# Tuning a minibinder against an HD domain-containing protein

Our target was an HD domain-containing protein from Sharpea.

Target sequence: MQKARVAFKDYVGHYDVHVDEIRLKIVHTYEVIKLTDYICDKRHIKGDDKALGELIALLHDIGRFEQFVRYGSYIDYQTIDHAQLGSDILFKDGLIRSFVEDDQYDDIIRHAIEQH

Starting binder: DDDDDDDDDDDDAAEFLQSEDFFLLIALFLYLDRAFMRFLDRNRNGERDGEGGAREYRKFMSSEAFLAEVERFLDRLDDLLASQ

Every structure and binding effect here was computed, not measured.

## Design 1: F29P, E71D, L74H

With F29P, E71D and L74H, the binder was predicted to grip the target far worse. Its F29, in helix 2, had nestled against target V32, I56 and A57; proline reached only H60. Binder D71 added a salt bridge to target K42, and H74 stayed on target I39. Proline, which both removed a ring and tends to break helices, was the likeliest culprit. The starting binder remained our working design.

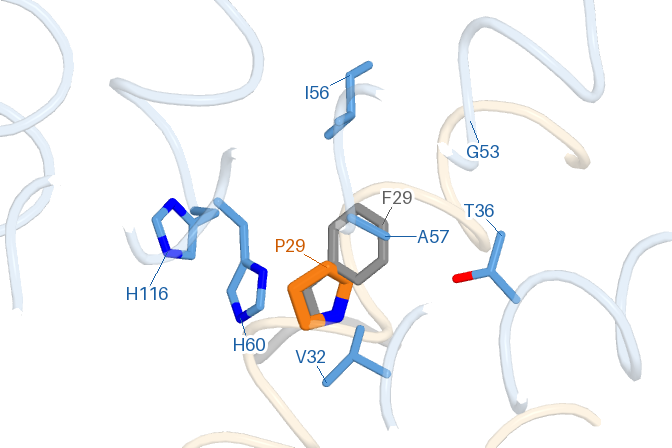
F29P near target V32, I56, A57 and H60, with the old side chain gray, the new one orange and target residues blue. In every panel, a dashed line is a polar contact in that particular model; only those that persist from model to model count as bonds in the text.

## Design 2: F66Q, D78S

The F66Q, D78S variant lost predicted affinity and was dropped. In helix 4, binder F66 had only grazed target L35, so glutamine gave up little contact. Binder D78, however, had formed a salt bridge with target R43, which neutral serine could not replace. That loss probably mattered.

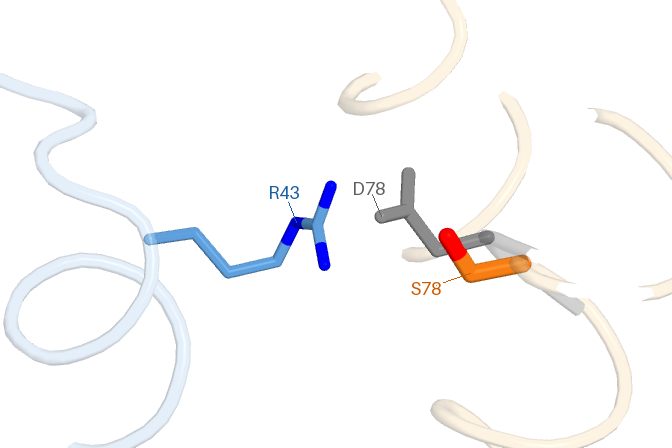
D78S beside target R43.

## Design 3: L17T, I26D, M61F

The L17T, I26D, M61F variant's predicted affinity sank below the working design's, so we moved on without it. Binder I26 had rested on target A112, Q115 and H116, whereas aspartate just brushed A112, suggesting that a charge suited this patch poorly. Binder T17 also let go of target H111, and F61 lost target E31.

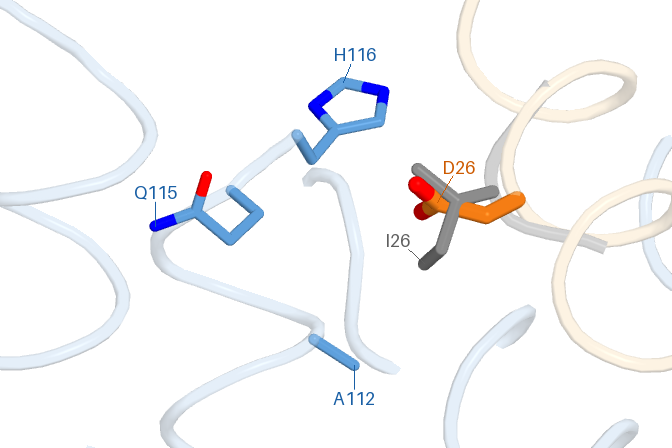
I26D with target A112, Q115 and H116.

## Design 4: A13V, R58V, L74D

Against the target, the A13V, R58V, L74D variant was predicted to perform far worse than the working design and was discarded. Binder V13 still met target I108, but V58 hardly reached target V27 and E31, where arginine had lain. Binder D74 gained salt bridges to target K42 and R43, yet put a charge against hydrophobic I39. The cost of stripping water from that charge may have outweighed the new pairings.

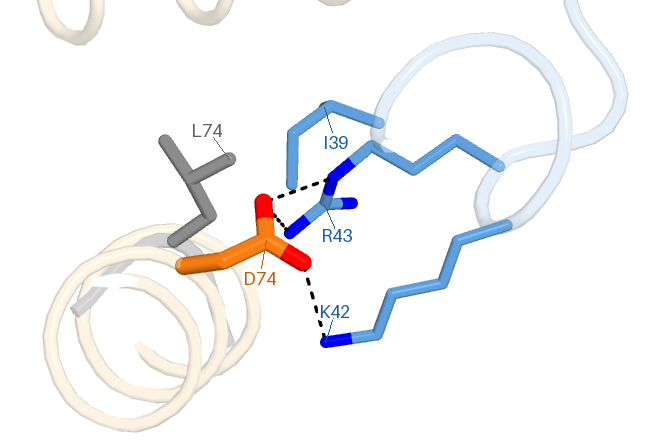
L74D among target I39, K42 and R43.

## Design 5: D4E, L17Q, Y57L

With D4E, L17Q and Y57L, the binder was predicted to grip better, and this became the working design. In helix 3, binder Y57 had leaned on target H28 and hydrogen-bonded to it. Leucine gave up that bond but spread across target L24, V27 and H28, and this broader nonpolar contact plausibly helped. Binder E4 made no lasting contact, while Q17 kept target I108 and lost H111.

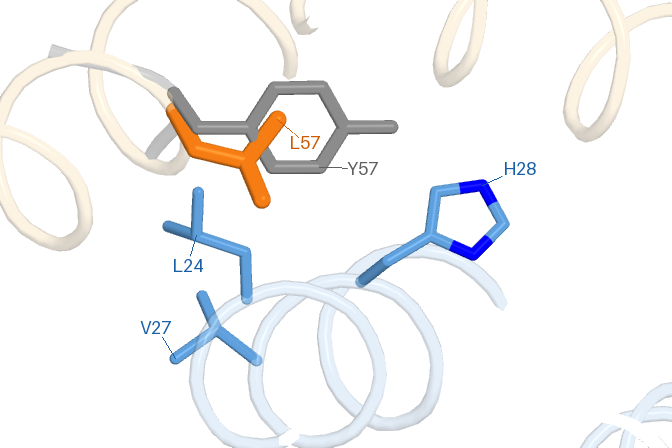
Y57L with target L24, V27 and H28.

## Design 6: Q17H, L25E, L40M

The Q17H, L25E, L40M variant lost a great deal of predicted affinity and was set aside. Binder H17 came away from target I108, and M40 traded target Y74 for L24. Binder E25 brought a charge near target C40 and G53, neither of which offered a countercharge. Binder helix 1 also lost target Y105 and L52, so the damage may have been spread out.

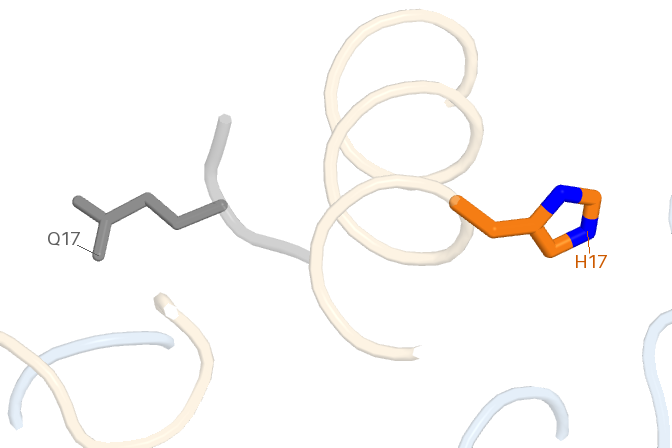
Q17H, with the old binder overlaid on the new pose and no target residue near enough to draw.

## Design 7: L67R, L74H

The L67R, L74H variant's computed affinity fell below that of the working design, which we kept. Binder positions 67 and 74 still touched target L35 and I39, respectively, so their contacts did not explain the drop. Polar side chains may have matched those greasy partners less well. Elsewhere, binder L32 lost a backbone hydrogen bond to target H28.

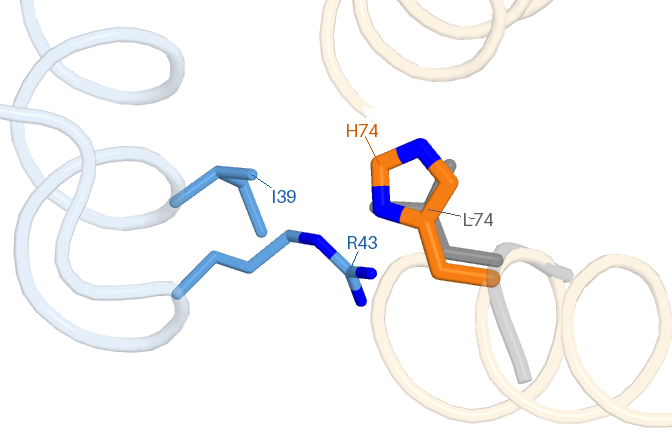
L74H beside target I39 and R43.

## Design 8: A13Y, L32W, R58M

The A13Y, L32W, R58M variant performed far worse than the working design in the predictions and went no further. It could not be placed reliably on the target, leaving only the old contacts as clues. Binder L32 had sat against target V32 and L35, where tryptophan may have been too bulky. But binder A13 had touched target Y105, and binder R58 had touched target V27 and E31, so any substitution could have contributed.

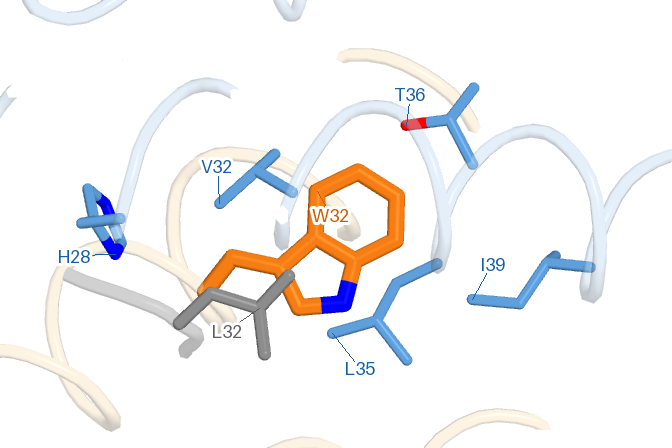
L32W near target H28, V32, L35, T36 and I39.

## Design 9: F36W, G50Q

With F36W and G50Q, the binder's modelled grip weakened, and neither was kept. Binder F36 had fitted among target L24, K25, H28 and Y74; tryptophan held only K25 and H28, perhaps because the larger ring fitted awkwardly. Binder Q50 exchanged glycine's backbone hydrogen bond to target R23 for a bond to the target's H18 backbone and contact with its D20.

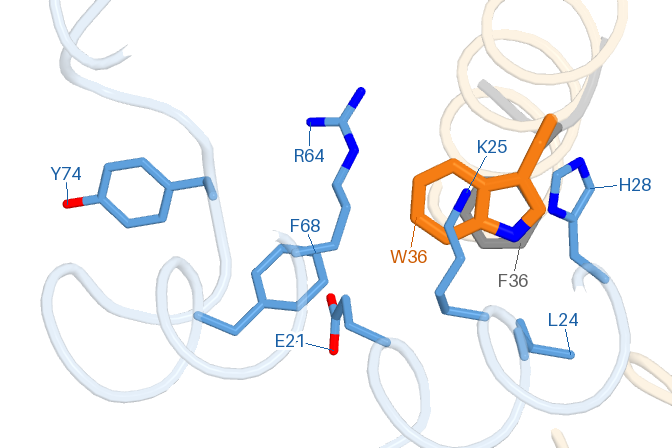
F36W with surrounding target residues, including L24, K25, H28 and Y74.

## Design 10: F36A, M61R

The F36A, M61R variant lost predicted affinity heavily and was rejected. No trustworthy arrangement of the complex emerged. Alanine presumably left a hollow where binder F36 had met target L24, K25, H28 and Y74, although replacing binder M61, which had lain on target H28 and E31, could also have hurt.

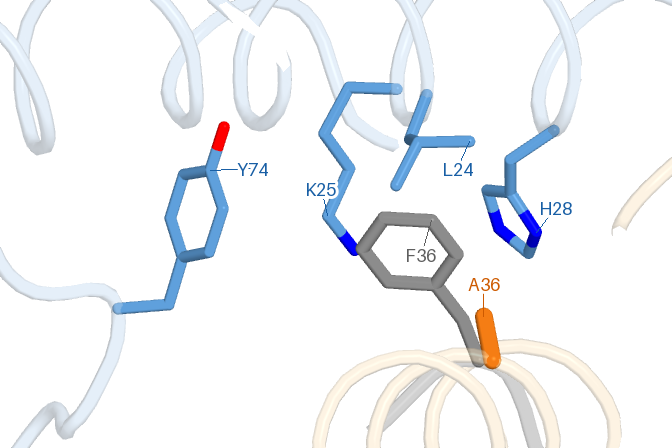
F36A with target L24, K25, H28 and Y74.

## Design 11: F36W, L40E, R44K

The F36W, L40E, R44K variant's expected affinity dropped below that of the working design, which stayed in place. This time binder W36 kept target Y74 but again lost L24. Binder E40 only skimmed target Y74, where leucine had rested, and sat near the target's acidic E21. Binder K44 lost arginine's salt bridge to that same glutamate, so a poorer charge match may have contributed.

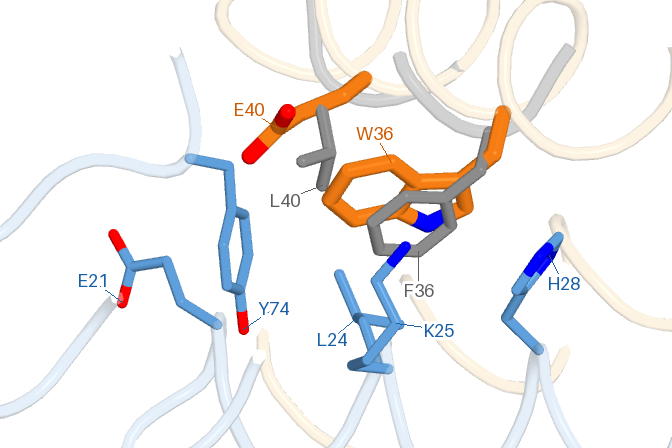
F36W and L40E near target E21, L24, K25, H28 and Y74.

## Design 12: F36H, G53L, L74H

Against the target, the F36H, G53L, L74H variant was predicted to outperform the working design, and replaced it. Binder H36 released target Y74 but retained L24, K25 and H28. Binder L53 settled onto target L24, which glycine had scarcely reached. Binder H74 kept target I39 and added K42 and R43, hydrogen-bonding to the arginine.

Remember that L74H had already appeared in two losing designs. Its companions may have decided those outcomes, or this one; it was never tested alone.

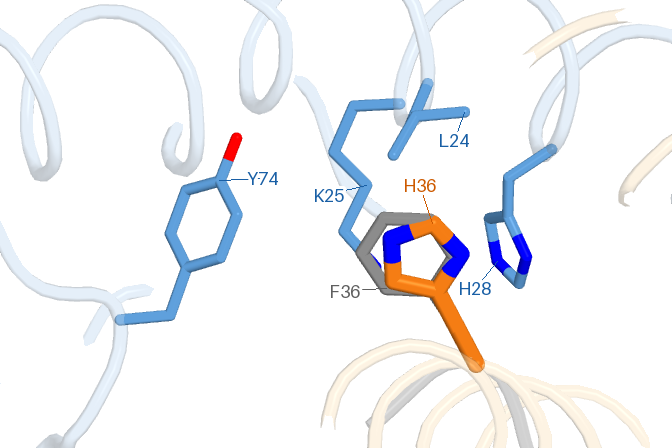
F36H with target L24, K25, H28 and Y74.

## Design 13: D9P, D12A

With D9P and D12A, the binder was predicted to grip about as well as before, and the working design stood. Proline lost binder D9's contact with target Q104, while binder position 12 had no stable partner either way. These two aspartates apparently contributed little.

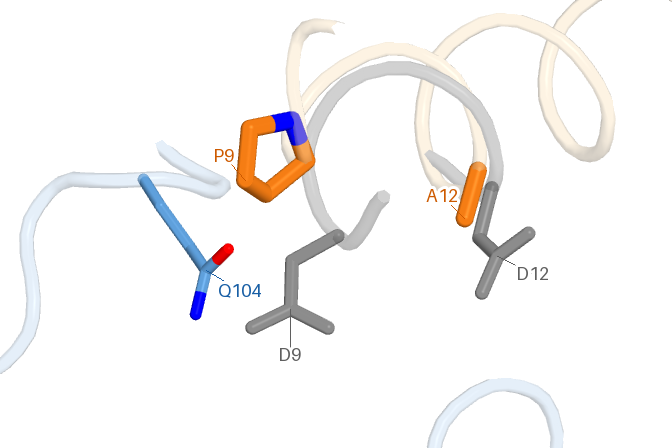
D9P and D12A, shown with target Q104.

## Design 14: F22L, E51N, S62F

The F22L, E51N, S62F variant suffered a large loss of predicted affinity and was dropped. Binder F22 had pressed against target I108 and A112; leucine made only glancing contact with target I56 and I108. Binder N51 gained a hydrogen bond to target R23, and F62 reached target E31 and K34. Losing the ring at position 22 may have outweighed those gains, though contacts also disappeared along binder helices 3 and 4.

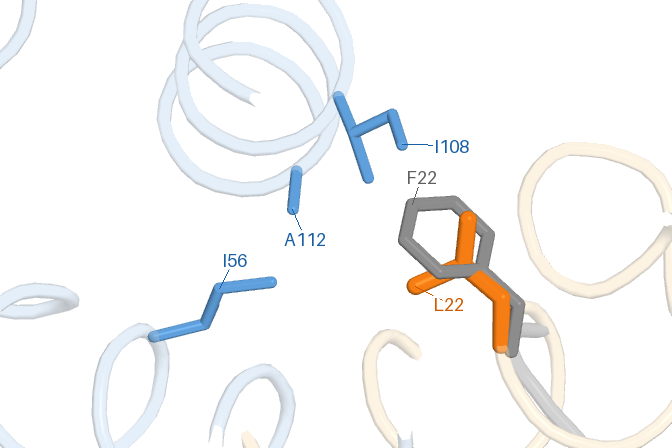
F22L near target I56, I108 and A112.

## Design 15: F22Y, G50T

The F22Y, G50T variant's predicted affinity rose above the working design's, and both substitutions were carried forward. Binder Y22 preserved the ring's contacts with target I108 and A112, and added hydrogen bonds to their backbones and to target H111. Binder T50 replaced glycine's backbone bond to target R23 with hydrogen bonds to target D20 and the H18 backbone. Next door, binder E51 gained a salt bridge to target R23. Either substitution could have helped by adding polar bonds without sacrificing packing.

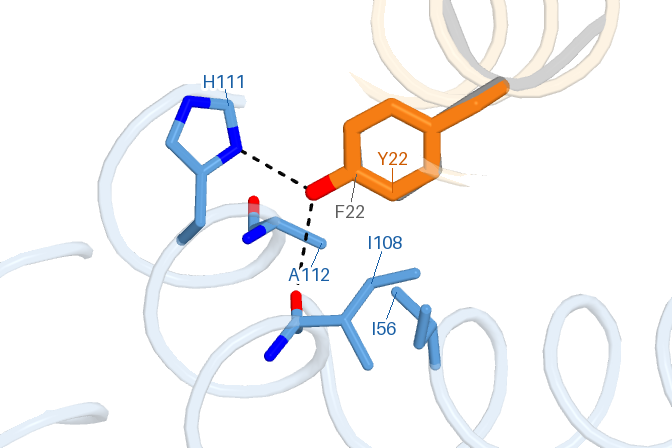
F22Y with target I56, I108, H111 and A112.

## Design 16: H36E, M37A, L67R

The H36E, M37A, L67R variant was predicted to perform worse than the working design and was not adopted. Binder E36 gained a salt bridge to target K25 and a hydrogen bond to H28, but lost L24 and approached the target's negative D61. Binder D33 meanwhile lost its own bridge to target K25, suggesting competition. Binder A37 lost target Y74, and R67 loosened its hold on target Y38.

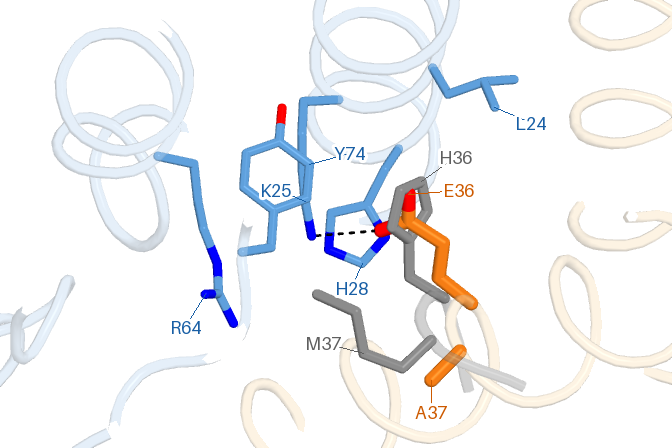
H36E and M37A near target L24, K25, H28, R64 and Y74.

## What this target wants from a binder

Design 15 was the best overall, predicted to bind far better than the start. It carried D4E, L17Q, F22Y, F36H, G50T, G53L, Y57L and L74H.

Final binder: DDDEDDDDDDDDAAEFQQSEDYFLLIALFLYLDRAHMRFLDRNRNGERDTEGLARELRKFMSSEAFLAEVERFHDRLDDLLASQ

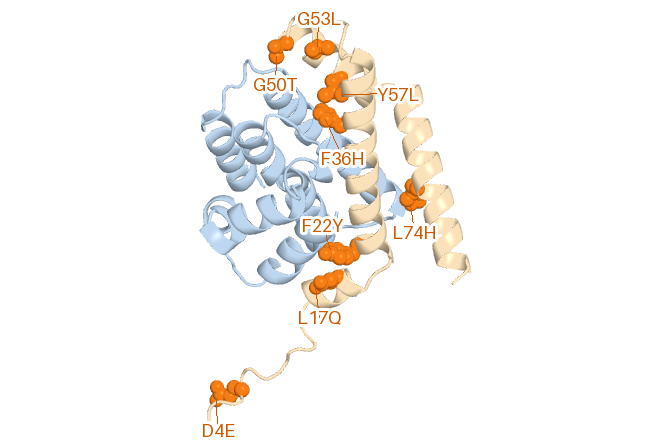
The whole final complex, with the target pale blue, the binder pale orange and side chains that differ from the start as orange spheres.

Because substitutions always came in groups, the lessons for individual positions remained inferences. Along binder helix 2, the predictions favored hydrophobic side chains at 26, 29 and 32, an aromatic ring able to hydrogen-bond at 22, and a modest ring such as histidine at 36. Binder D33, never varied, paired with target K25 and R64.

In binder helix 3, they favored leucines at 53 and 57 against target L24, and a small polar residue at 50 near target D20. In helix 4, they favored leucine at 67, leucine or histidine at 74 against target I39, and acids at 75 and 78 facing target K42 and R43.

The predictions disfavored designs with proline at binder position 29, charges at 25, 26, 67 or 74, tryptophan at 32 or 36, or no ring at 22 or 36. New salt bridges did not rescue designs that put charges into these packed sites.